# Substitutions in a minibinder against an Actinomycetota response regulator

The target was a response regulator from Actinomycetota, possibly a single domain of it.

Target sequence: MTEENDVFRVLIADDVQDLRSMLRLALELSGRFTVVAEAMDGAHAVDLAAMYKPDLALLDLSMPALDGLEALPRILDASPATKVVVLSGFEEARMAPVALKSGAVAYLEKGVPPRRLVQALIEIMQPSPGDSSVA

Starting binder: SMTKEEKAKRIEELRKAILKALKEAQTADPETNVKLILKIQRNLQEIAGLAGAKSLEVKMFLYDTLNRVNEDPELVKRLLEEKIEEYQKLLAAQ

All structures and outcomes below were computed, with predicted complexes assessed at their interface; none was measured.

## Positions 38, 41 and 63

The first candidate changed the binder's L to K at position 38 and L to M at position 62. L38 had packed against target L61, D67, L69 and F90, while L62 only grazed F90. Predicted binding was much weaker, and the starting design remained the baseline. No reliable pose emerged, possibly because lysine put a charge into a largely hydrophobic patch.

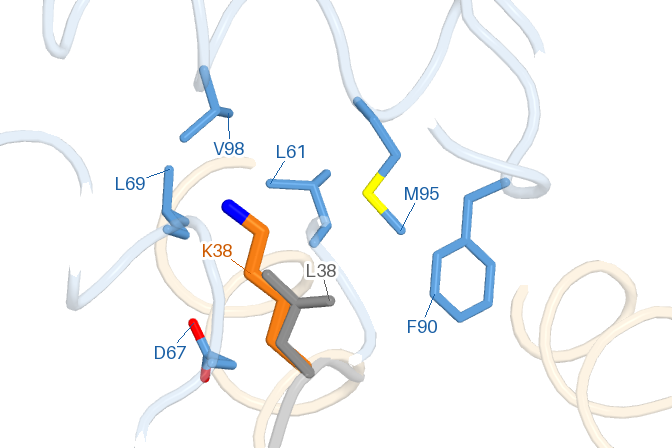
L to K at position 38, overlaid on the baseline pose near target L61, L69 and F90, with the old side chain gray, the new one orange and target residues blue. Throughout, dashed lines are the polar contacts of just the one model drawn; the text follows the consensus of the predictions, so the two can differ.

Next came L to M at position 38 with Y to I at position 63. Y63 had hydrogen-bonded to target S62 and K110 and rested on G89 and F90. The pair weakened predicted binding. M38 lost L69 and F90, and I63 kept its packing but had no hydroxyl for hydrogen bonds. Either loss could have contributed.

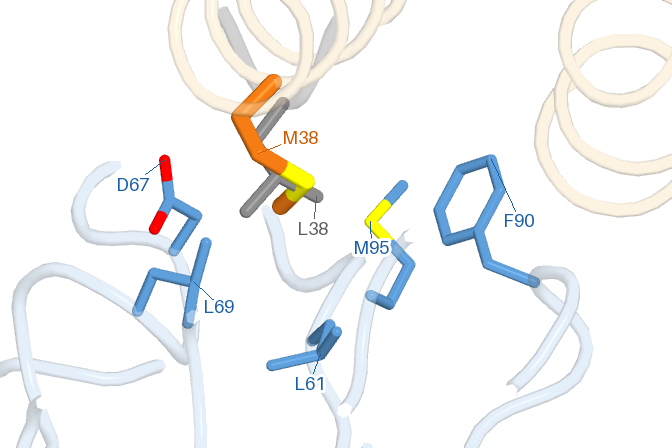
L to M at position 38, beside target L61, D67, L69 and F90.

Another candidate combined Q to Y at position 41 with Y to N at position 63. Q41 had packed on target S62 and F90 and hydrogen-bonded to the M63 backbone. Predicted binding was again weaker. Y41 bonded to S62 instead of M63, N63 retained only G89, and binder Q45 and K59 lost their bonds to the S62 backbone. Asparagine was probably too short to replace tyrosine's ring and hydroxyl.

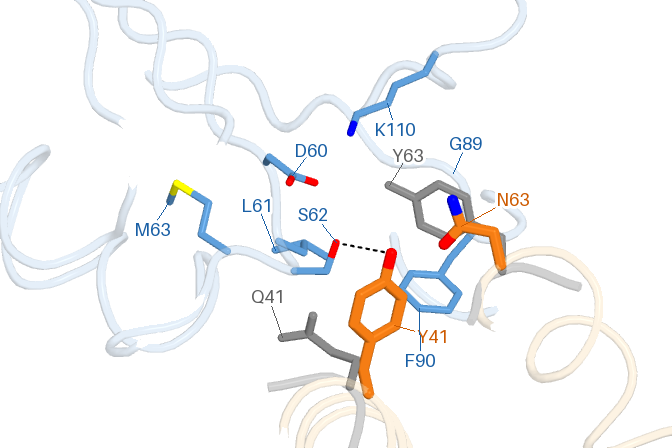
Q to Y at position 41 and Y to N at position 63, with target S62, M63, F90 and K110.

## Positions 34 and 45

V to A at position 34 was paired with Q to N at position 45. V34 had lain against target R94, M95 and V98, and Q45 had hydrogen-bonded to the S62 backbone. The result was weaker predicted binding. A34 no longer reached R94, N45 lost the bond, and binder S55 let go of target D15. A few contacts formed elsewhere but apparently did not make up for the shorter side chains.

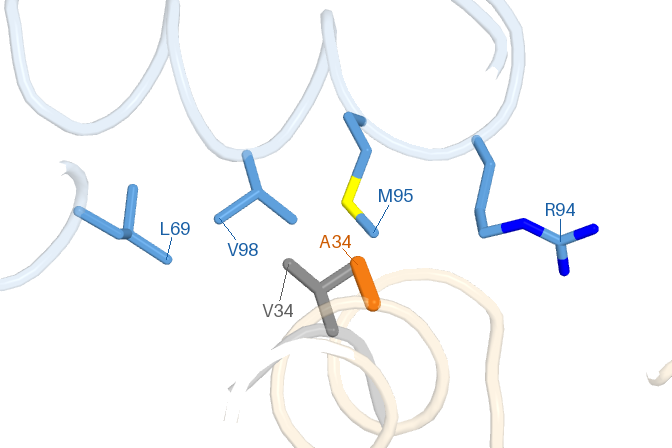
V to A at position 34, facing target R94, M95 and V98.

The following candidate changed M to L at position 2, which had no lasting target contact, and Q to R at position 45, the partner of the target S62 backbone. Predicted binding was stronger, and this became the baseline. R45 kept the backbone bond, added another to S62, packed on P64 and formed a salt bridge with D15. Binder Q41 also bonded to S62, while Y63 switched its bond from S62 to D60. Since L2 stayed off the interface, arginine's reach and positive charge were the likelier cause.

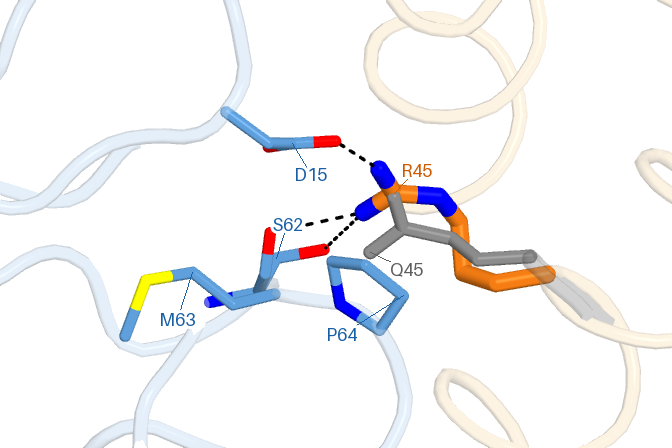
Q to R at position 45, with target D15, S62 and P64.

## Around target S62 and F90

Three substitutions were then made together: K to Y at position 59, Y to K at position 63 and L to Y at position 66. K59 had formed salt bridges with target D14, D15 and D60, Y63 had bonded to D60 and K110, and L66 had packed on F90. Predicted binding became much weaker, with no dependable pose. Plausibly, the acidic cluster lost its central counter-charge while the new lysine was repelled by target K110.

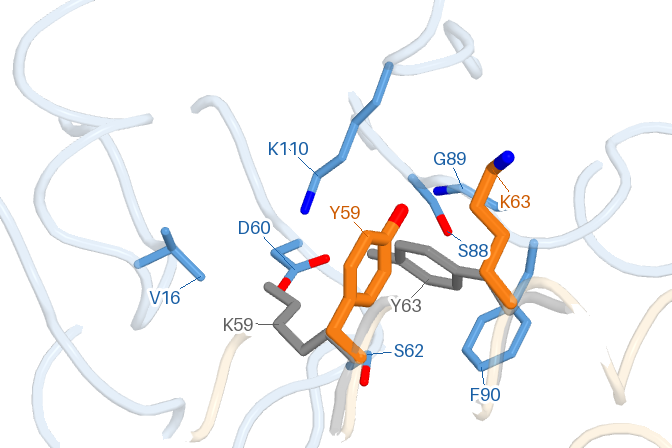
K to Y at position 59 and Y to K at position 63, overlaid on the baseline pose near target D60, F90 and K110.

E to Q at position 31 accompanied Q to R at position 41. E31 had packed on target V98 and paired with K101, and Q41 had bonded to S62 and the M63 backbone. This candidate was predicted to bind much more weakly and could not be placed with confidence. Glutamine cannot form a salt bridge, and arginine may have been too long for its site.

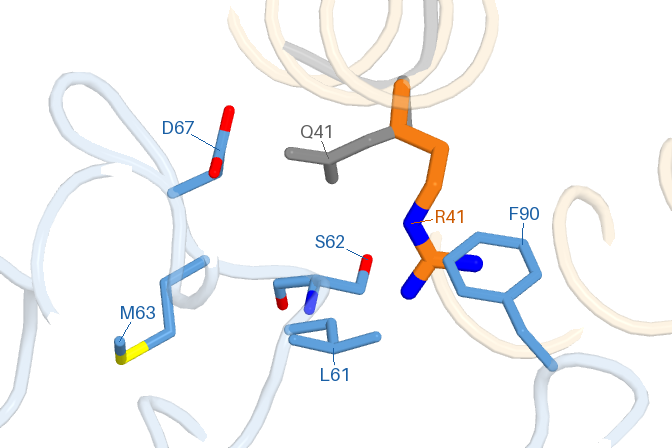
Q to R at position 41, overlaid on the baseline pose near target S62, M63 and F90.

A further candidate carried L to E at position 38, Q to A at position 41 and E to D at position 71. L38 had occupied the target's hydrophobic patch, Q41 had bonded to S62 and M63, and E71 had sat near the like-charged target E91. Predicted binding was much weaker and the pose uncertain. A carboxylate probably suited neither the patch nor target D67 beside it, and alanine offered no side-chain hydrogen bond.

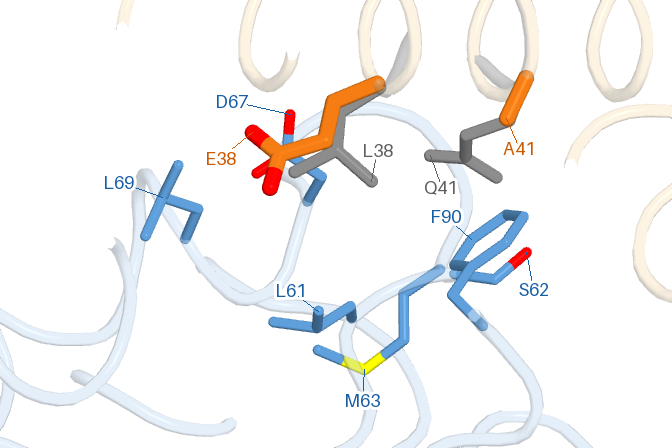
L to E at position 38 and Q to A at position 41, overlaid on the baseline pose near target L61, S62, D67 and F90.

## The acidic residues and the rim

N to V at position 33 was tested with S to N at position 55. N33 had only brushed target R94, whereas S55 had hydrogen-bonded to D15. Predicted binding was essentially unchanged, so the baseline stood. V33 remained marginal, N55 lost the bond, and nearby packing shifted a little. The S55 bond may have mattered little because binder R45 and K59 also engaged D15.

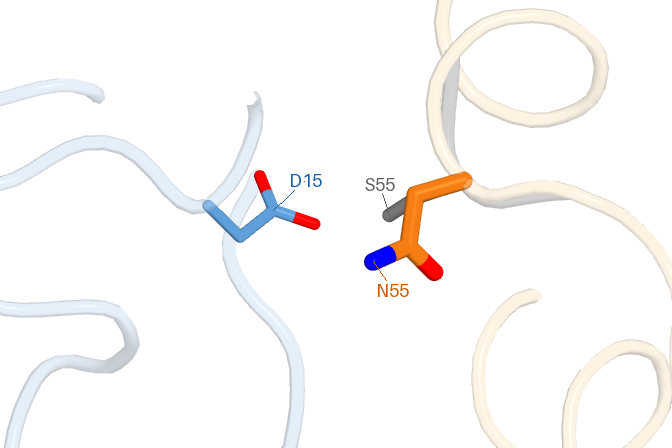
S to N at position 55, beside target D15.

The next candidate changed R to K at position 42 and L to K at position 56. R42 had formed salt bridges with target D67 and E70 and bonded to the A65 backbone, and L56 had packed on V16. Stronger predicted binding made this the baseline. K42 preserved those interactions and also packed on A65, while K56 still lay on V16. Such similar contacts did not explain the gain, although extra positive charge may have suited this acidic surface.

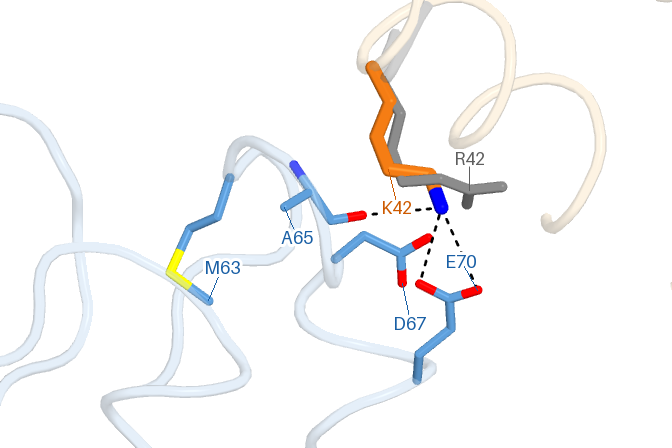
R to K at position 42, with target A65, D67 and E70.

E to M at position 31 was combined with R to H at position 45. E31 had made a salt bridge with target K101, and R45 one with D15. Much weaker predicted binding followed. M31 still packed on V98, and H45 bonded to S62 and touched P64, but both salt bridges were gone, as was the bond to the S62 backbone. Losing two charge pairs was a likely cause.

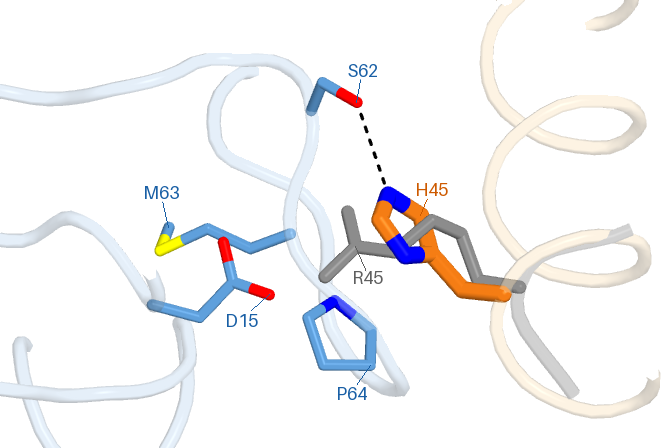
R to H at position 45, with target D15, S62 and P64.

R to H at position 45, the partner of target D15, then appeared with N to D at position 70, where N70 had scarcely reached target R94. Predicted binding was weaker. D70 formed a salt bridge with R94, but H45 again missed D15, and binder Y63 lost its bond to D60. Both histidine candidates thus suggested a need for a long, reliably charged side chain here.

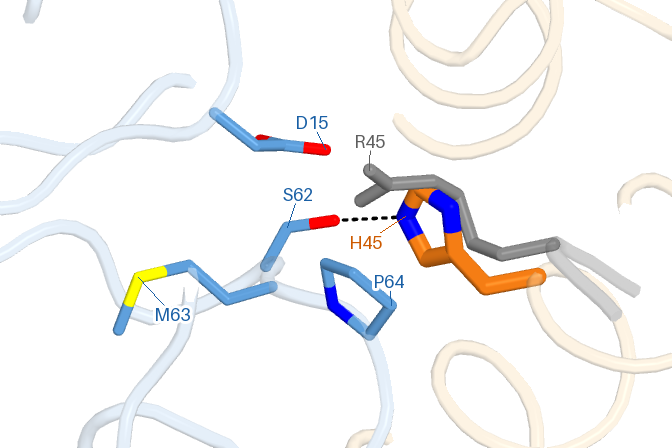
R to H at position 45, near target D15, S62 and M63.

## The hydrophobic patch and target R94

One candidate changed L to P at position 38 and K to A at position 42. L38 had packed on target L61, L69 and F90, and K42 had paired with D67 and E70. Predicted binding was much weaker, without a credible pose. Proline probably distorted the binder's second helix, and alanine could not maintain the salt bridges.

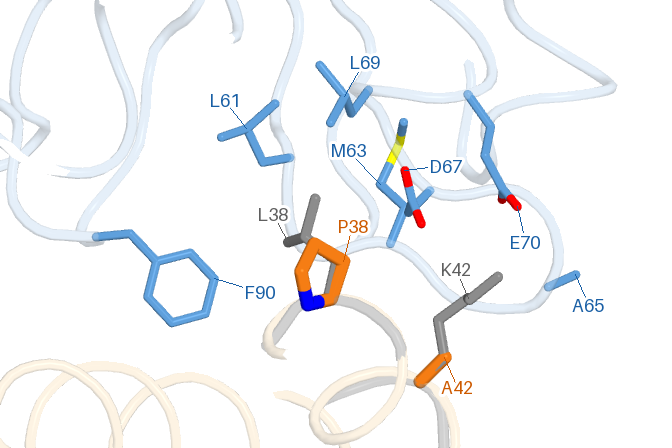
L to P at position 38 and K to A at position 42, overlaid on the baseline pose near target L61, D67, E70 and F90.

L to A at position 38, in the same patch, came with V to L at position 69, which had only skimmed target R94. Here too predicted binding was much weaker and no pose was trustworthy. Alanine likely left the patch underfilled, though the larger binder L69 may also have disturbed packing.

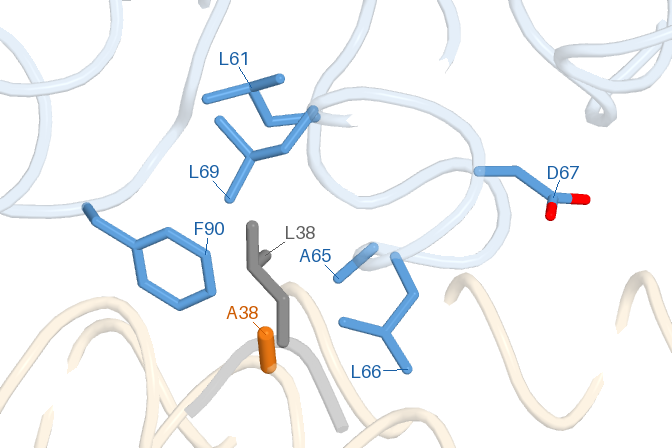
L to A at position 38, with target L61, D67, L69 and F90.

Q to D at position 41, N to D at position 70 and L to E at position 79 were introduced together. Q41 had contacted target S62, M63 and F90, N70 had been just within reach of R94, and L79 had no steady contact. The candidate was predicted to bind more strongly and became the baseline. D41 kept S62 and F90 but lost M63, and E79 stayed off the interface. D70 paired with R94, which gained a bond from binder N33 but lost contacts with I37 and L66. Binder R45 lost its bond to the S62 backbone. The new salt bridge may have helped now that R45 was retained, but its effect was not isolated.

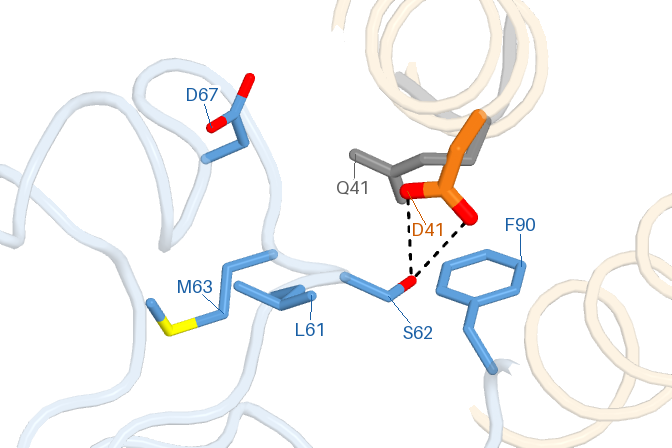
Q to D at position 41, with target S62, M63 and F90.

I to W at position 37 was paired with L to W at position 66. I37 had packed on target M95, and L66 on F90. Predicted binding was much weaker, and the binder found no convincing pose. Two bulky indole rings probably overcrowded this part of the interface.

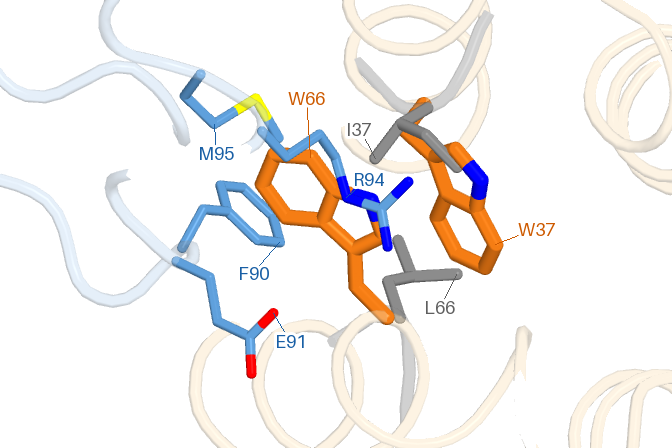
I to W at position 37 and L to W at position 66, overlaid on the baseline pose near target F90, R94 and M95.

## What the predictions favor

The best design carried L2, D41, K42, R45, K56, D70 and E79. It had a confidently modelled interface and much stronger predicted binding than the starting design.

Best design: SLTKEEKAKRIEELRKAILKALKEAQTADPETNVKLILKIDKNLREIAGLAGAKSKEVKMFLYDTLNRVDEDPELVKRELEEKIEEYQKLLAAQ

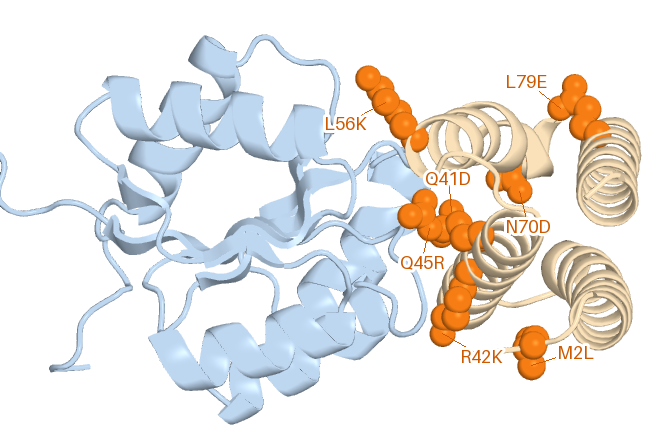
The whole final complex, with the target pale blue, the binder pale orange and side chains that differ from the start as orange spheres.

Because substitutions always came in groups, preferences at single positions remain inferences. The predictions favor long, positively charged binder residues facing the target's acids: K59 at D14, D15 and D60, R45 at D15, and K42 at D67 and E70. In the final model, binder K56 also paired with target D18. Acidic residues suit the target's basic ones, with binder E31 at K101 and D70 at R94.

Between these charges, the predictions favor medium-sized aliphatic side chains at binder positions 34, 37, 38 and 66, covering target L61, L69, F90, M95 and V98. Every candidate that replaced L38 had weaker predicted binding. So did every one that replaced Y63, which supplied both a ring for target F90 and hydrogen bonds to D60 and K110. Position 41 appears to suit a compact polar residue that bonds to target S62, while binder N67 anchors the backbone of target G89 and E91.

The predictions argue against charge, proline or alanine at position 38, tryptophans at 37 and 66 together, shorter side chains at 45, and removing the charge at 31, 42 or 59.